Student: How does a binder grip a surface where a few greasy side chains lie among charged and polar ones that water already solvates well? The target is a putative beta-lactamase-inhibitor-like PepSY-like domain-containing protein from Pseudomonadota.

Its sequence, possibly a single domain, is: MKPYYLITTIFAAFMATVGQANAEEKALSKHEVPKAVIEAFEKAHPNAKGVKFEEETFEGKKAYEAEYKEHGKEYEFLYGADGVLLQTEETIDAKTLPQPVVEAISKAYPKATIKEAEKVMKPDGTVTGYEVEIRTEGKKLEIELDTSGKILKTERE

The starting minibinder is: DEDDEDDDDRDLIVVNLYLAFYNMIRSDDLSGFSEEEREEFLAKMYRAYRSGDPDELIELYRYFLSR

A model of the two together, with the target as the first chain:
Amino acid sequence: MKPYYLITTIFAAFMATVGQANAEEKALSKHEVPKAVIEAFEKAHPNAKGVKFEEETFEGKKAYEAEYKEHGKEYEFLYGADGVLLQTEETIDAKTLPQPVVEAISKAYPKATIKEAEKVMKPDGTVTGYEVEIRTEGKKLEIELDTSGKILKTERE
Amino acid sequence: DEDDEDDDDRDLIVVNLYLAFYNMIRSDDLSGFSEEEREEFLAKMYRAYRSGDPDELIELYRYFLSR
Repeated sequence: MKPYYLITTIFAAFMATVGQANAEEKALSKHEVPKAVIEAFEKAHPNAKGVKFEEETFEGKKAYEAEYKEHGKEYEFLYGADGVLLQTEETIDAKTLPQPVVEAISKAYPKATIKEAEKVMKPDGTVTGYEVEIRTEGKKLEIELDTSGKILKTERE
Repeated sequence: DEDDEDDDDRDLIVVNLYLAFYNMIRSDDLSGFSEEEREEFLAKMYRAYRSGDPDELIELYRYFLSR
């Protein structure tokens, strides 16, 4: 069953959290990343600069994230240790969020303002969901949704 | 974080106007709009939201209020 990509997308939230340690994520130097992952990433993204690497758990197994910024947008690529791409995330213009996603947030959090949005994709580019950062009642929350607007997880930052 | 780019600010304005207007339209119990008319109006609001122009959203909401 392949649909659990959204369950593991929380590592984008880890990268944004300042001062919060998460035992499941660990920043890595390039030398600590499996060679297969480095080869796959650099072949796919030969011009990426300032790449950060991180280790995490994905579906009970170690996985490796490569992340970089370009033109103000963040791109994230999750690999298995064998260099197989598992998932991607990228920052999107918040105005491109689908209607059911925005409407679900409005219903669940009537006082929310959206601060940032990311789309979550399979390796083939099929969008599987969204991560949306909101501010409501003085708190920042990260909302995970599928493409139909079903809220899968809400996490405080 | 400060974001000095106008496009980022406009995108946030557009999505948050849509969020607010959607909630207000859906919670409006006193209007004379039928469910069908309300759905049609929300579809227009969504298209204006996708255009990225906040003035289109504001004009549509003013029309809803004027009913």

Tutor: It has to bury nonpolar surface while leaving polar groups with partners. All structures and binding outcomes here are computed, not measured. The 67-residue starting design, our first baseline, has no reliable predicted placement on the target. Residues numbered above 67 are the target's.

Student: Does the first trial, Tyr49 to Leu, make this a weaker binder?

Tutor: Not weaker; it is predicted to be far stronger. The binder now takes a defined position, with Leu49 in its second helix resting against target Lys95. Leucine may fit along lysine's hydrocarbon stem better than a bulky ring does. This becomes the baseline.

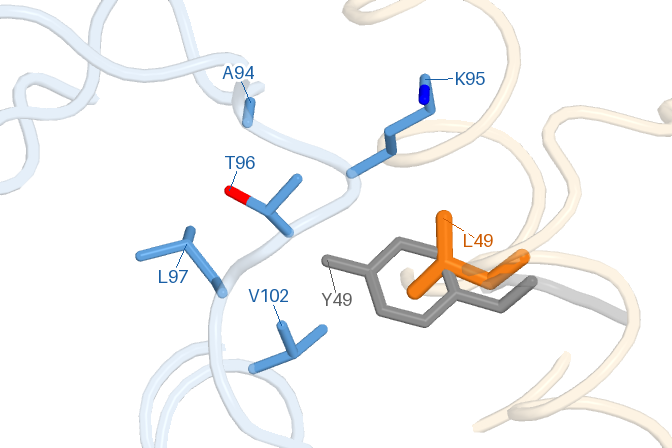
Tyr49 to Leu is shown near Lys95, Thr96 and Leu97, with the old side chain gray, the new one orange and target residues blue. The close-ups each come from a single predicted structure, whose polar contacts are dashed; some don't hold up in repeat predictions, and the text doesn't count them.

Student: Should Phe41 to Ile be considered a gain-of-binding mutation?

Tutor: No, it loses predicted binding. Neither residue at this second-helix position makes lasting contact with the target, so the interface offers no explanation.

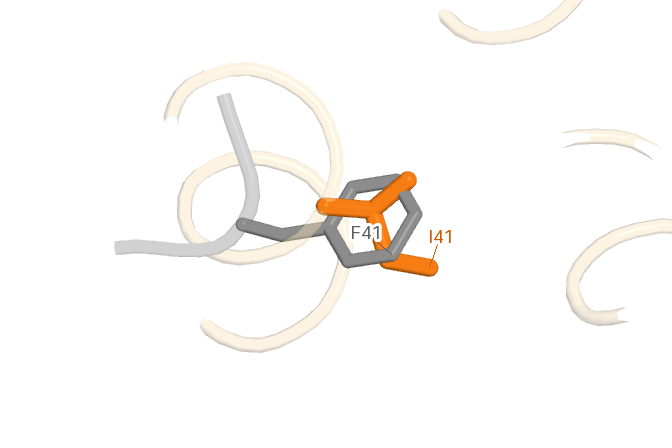
Phe41 to Ile is shown, with no target residue close enough to draw.

Student: Does Asp11 to Ser, together with Leu19 to Met, bind more tightly than the baseline?

Tutor: Yes, more tightly in the prediction, and both first-helix mutations carry forward. Asp11 sits near the similarly negative target Asp93, whereas Ser11 hydrogen-bonds to it and to the backbone of Ala94 and Lys95. Met19 keeps leucine's contacts with target Val102, Ser106 and Ile114 and adds Ile105 and Ala112. Relieved repulsion and fuller packing could each help, but this trial cannot separate them.

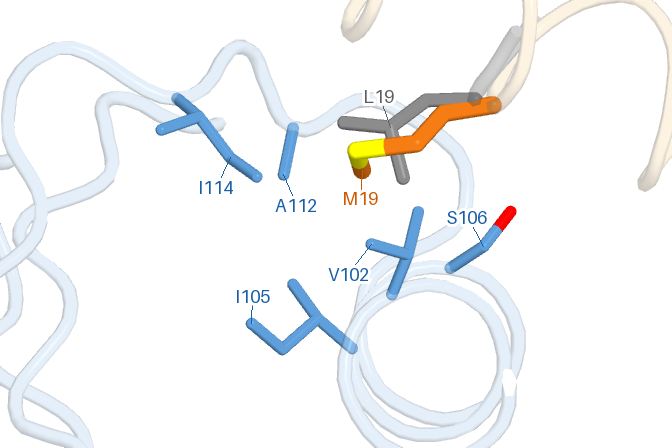
Leu19 to Met is shown among target Val102, Ile105, Ser106, Ala112 and Ile114.

Student: Say whether Met19 to Tyr raises binding.

Tutor: It doesn't; predicted binding drops sharply. Methionine's packing gives way to no dependable binding arrangement at all. The rigid, polar-tipped ring is probably too large for that mostly nonpolar hollow.

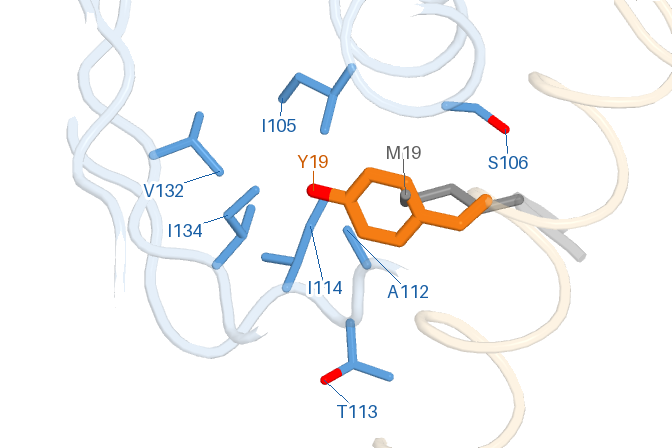
Met19 to Tyr is laid onto the earlier pose near target Ile105, Ala112, Ile114, Val132 and Ile134.

Student: Relative to the baseline, would Tyr22 to Leu raise or lower binding?

Tutor: Neither; expected binding is about the same, so Tyr22 stays in the first helix. Leucine still touches target Glu103 and Ser106 but not Lys107. Binder Arg26 gains a hydrogen bond to Ser106, perhaps offsetting contacts lost by Val15, Tyr18 and Met19.

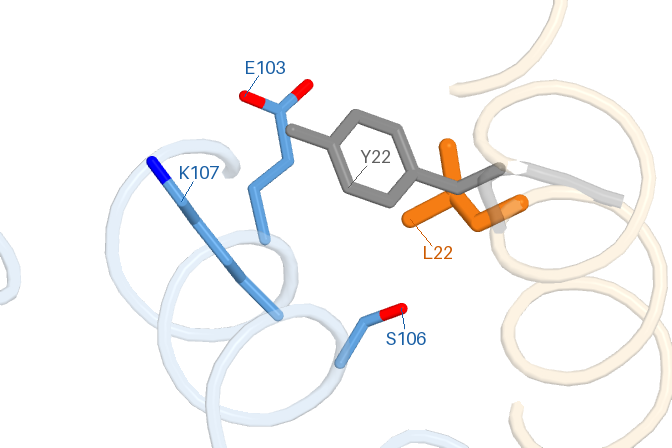
Tyr22 to Leu is shown beside target Glu103, Ser106 and Lys107.

Student: I wonder whether Ala43 to Ile weakens the binder.

Tutor: Yes, it is predicted to be weaker. Both residues only graze target Gln99 from the second helix, so the contacts leave the cause open.

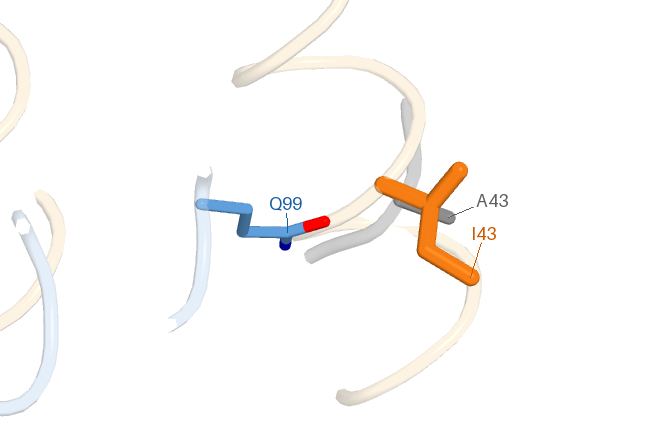
Ala43 to Ile is shown near target Gln99.

Student: Do Ser11 to Pro and Tyr18 to Glu together count as a gain in binding?

Tutor: No, the computed loss is large, and the binder has no convincing placement. Proline lacks serine's hydroxyl and can distort a helix. Glutamate replaces a first-helix ring lying against target Val102 and Glu103, and might repel the latter. Either mutation, or both, could be responsible.

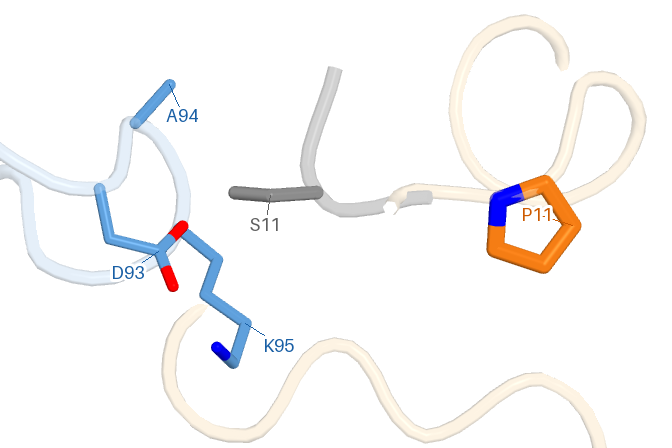
Ser11 to Pro is laid onto the earlier pose beside target Asp93, Ala94 and Lys95.

Student: Does the Val14 to Leu variant hold the target more tightly?

Tutor: No, about as tightly, by prediction. Neither side chain at this first-helix position engages the target consistently, and Val14 stays.

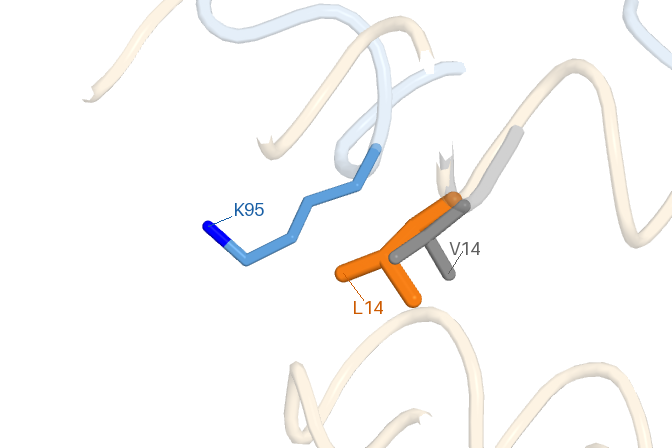
Val14 to Leu is shown near target Lys95.

Student: Tell me whether Ser34 to Thr raises binding.

Tutor: It doesn't; modelled binding is flat, and the baseline stands. This is a conservative swap in a binder loop, without stable target contact before or after.

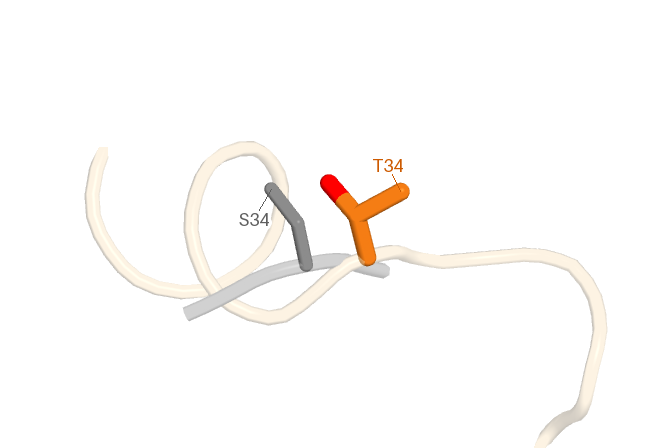
Ser34 to Thr is shown, with no target residue within drawing range.

Student: Would Met19 to Gly be expected to raise or lower binding?

Tutor: Lower it greatly, according to the prediction, which no longer settles on a bound position. Glycine has no side chain to fill the hollow, and it tends to loosen helices. Taken with leucine and tyrosine, this suggests a need for a medium-sized nonpolar side chain.

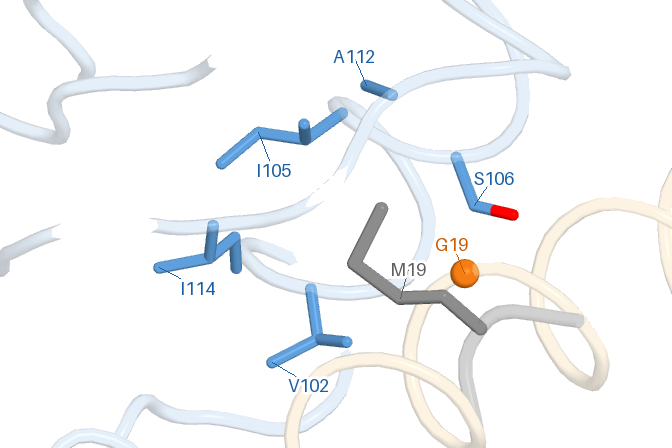
Met19 to Gly is laid onto the earlier pose among target Val102, Ile105, Ser106, Ala112 and Ile114.

Student: Might Glu2 to Met make a weaker binder?

Tutor: Not weaker, just about equivalent in the prediction, so it is not kept. At the start of the first helix, neither residue holds on to the target.

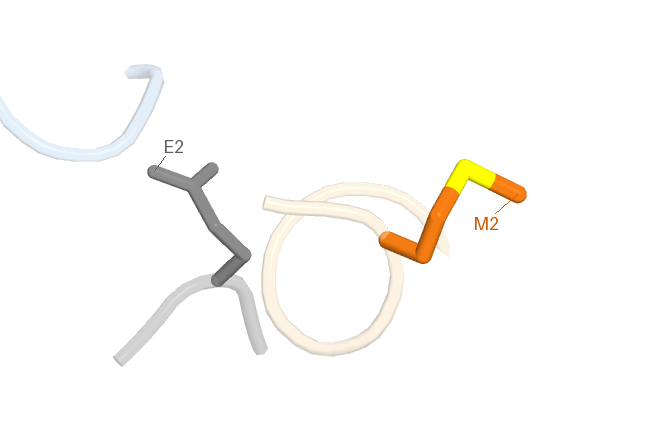
Glu2 to Met is shown with the old binder laid onto the new pose and no target residue nearby.

Student: Is Gly52 to Asp a gain-of-binding mutation?

Tutor: No, it is predicted to lose binding. The loop glycine only brushes target Lys95, while aspartate presses against it and forms a salt bridge. However, binder Ser11 loses its packing with Lys95, and Arg26 with Lys107. The ion pair may not repay those losses, or the loop may need glycine's backbone freedom.

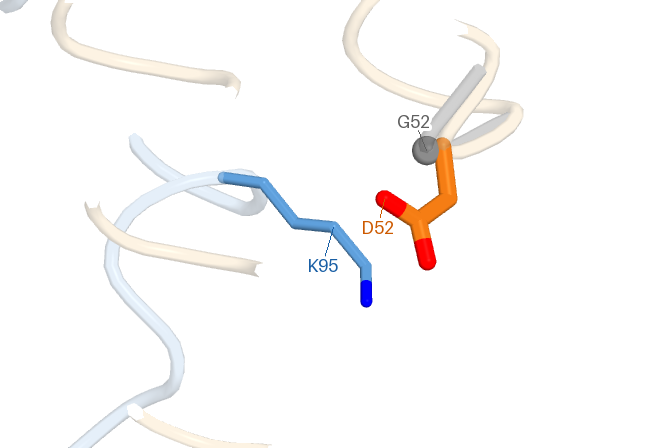
Gly52 to Asp is shown beside target Lys95.

Student: Does Tyr46 to His bind more tightly than the baseline?

Tutor: No, less tightly, as modelled. From the second helix, Tyr46 hydrogen-bonds to the backbone of target Leu97 and Gln99 and lies against Pro98 and Gln99. Histidine bonds and packs only with Gln99, although binder Arg50 gains a hydrogen bond to the Thr96 backbone. The shorter side chain probably cannot match tyrosine's reach.

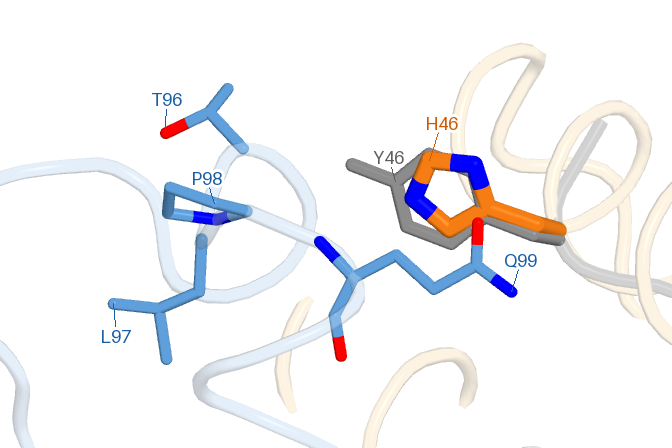
Tyr46 to His is shown beside target Thr96, Leu97, Pro98 and Gln99.

Student: Say whether Ala43 to Arg raises binding.

Tutor: It does in the prediction, and this becomes the baseline. Arginine, like alanine and isoleucine, scarcely reaches target Gln99, so contacts don't explain the gain. Perhaps the position suits a water-friendly, helix-favoring residue better than a greasy, branched one.

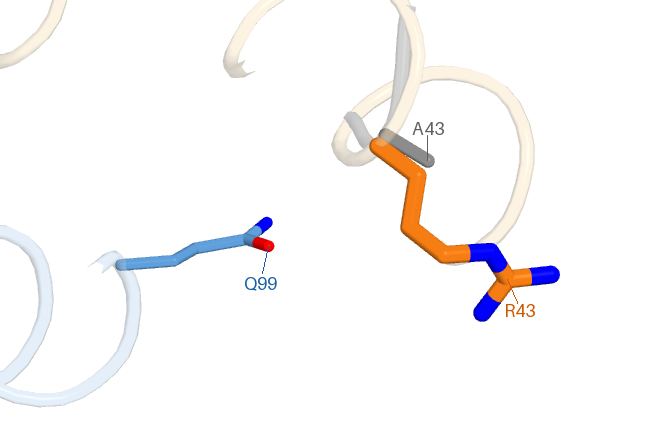
Ala43 to Arg is shown near target Gln99.

Student: Against this baseline, would Tyr22 to Leu raise or lower binding?

Tutor: Lower it, the prediction says. Both residues touch target Glu103 and Ser106, but binder Tyr18 loses its hydrogen bond to Gln99 and its packing with Glu103, and the Met19 backbone loses its bond to Ser106. The ring may help seat its neighbors, at a benefit that depends on the background, since the same swap is neutral alongside Ala43.

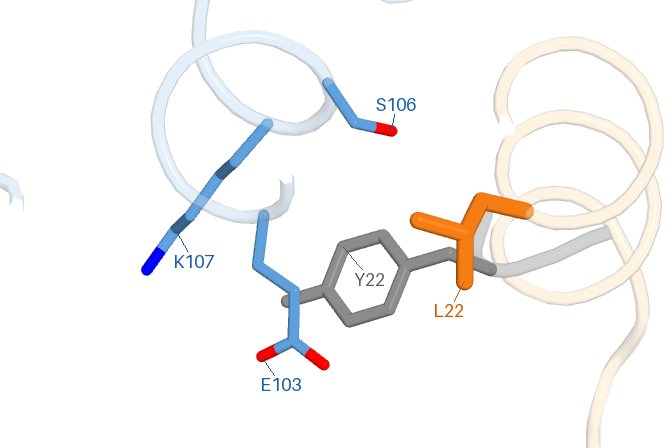
Tyr22 to Leu is shown with target Glu103, Ser106 and Lys107.

Student: Can you tell me if Tyr18 to Ser weakens the binder?

Tutor: Yes, it is predicted to be far weaker. Tyrosine hydrogen-bonds to target Gln99 and Glu103 and covers Val102, whereas serine merely skims Val102. The binder shifts, forming some new contacts but losing others, including Leu12 against target Ile114. A hydroxyl without the ring's length and surface seems insufficient.

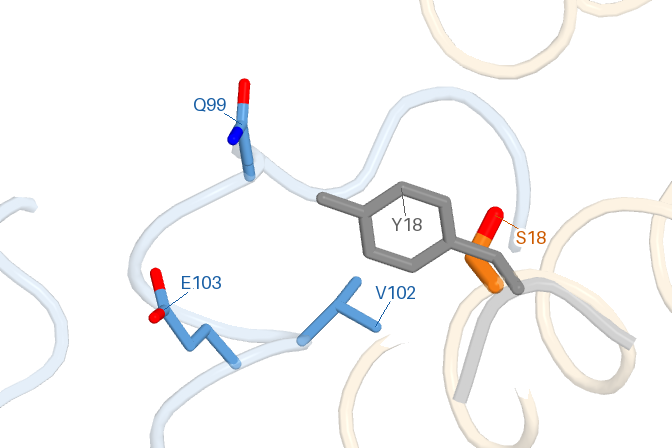
Tyr18 to Ser is shown beside target Gln99, Val102 and Glu103.

Student: Should Leu42 to Ile be considered a gain in binding?

Tutor: No, computed binding falls. Both second-helix residues make only glancing contact with target Gln99 and Glu103, and binder Tyr22 even gains contact with Lys107, so the contacts don't account for the loss. Isoleucine's branching near the backbone may suit the helix less well.

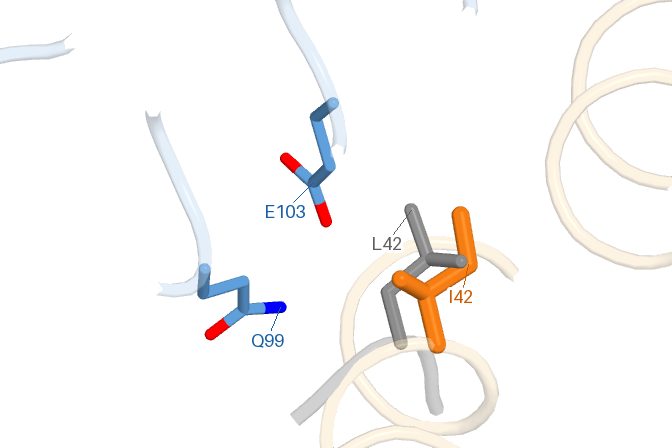
Leu42 to Ile is shown near target Gln99 and Glu103.

Student: Which design is best overall?

Tutor: The one combining Asp11 to Ser, Leu19 to Met, Ala43 to Arg and Tyr49 to Leu. It is predicted to bind far better than the start, with a confidently modelled interface.

Its sequence is: DEDDEDDDDRSLIVVNLYMAFYNMIRSDDLSGFSEEEREEFLRKMYRALRSGDPDELIELYRYFLSR

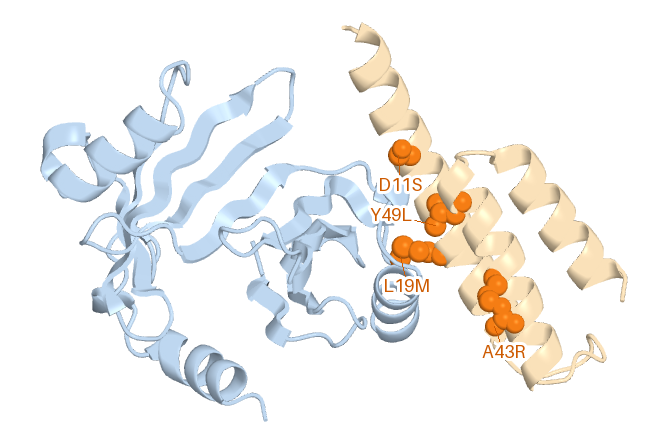
The final complex is shown with the target pale blue, the binder pale orange and side chains that differ from the start as orange spheres.

Student: So what does this target want from a binder?

Tutor: The predictions favor a first helix that sets a flexible, medium-sized nonpolar residue, Met19, among target Val102, Ile105, Ala112 and Ile114, with Leu12 and Val15 extending the packing. Tyr18 supplies both a broad ring and hydrogen bonds, while Asn16 and Asn23 bond to the target's backbone. Small, neutral Ser11 appears to suit the neighborhood of target Asp93, though it is never tested alone and finally retains only its packing with Lys95.

On the second helix, they favor aliphatic Leu49 against target Lys95, long Tyr46 reaching the backbone around Pro98, and Arg43 for reasons that remain unclear. They argue against emptying or overfilling position 19, shrinking the tyrosines at 18, 46 or, in the final background, 22, and placing isoleucine at 41, 42 or 43. They also disfavor aspartate at 52, despite its added salt bridge.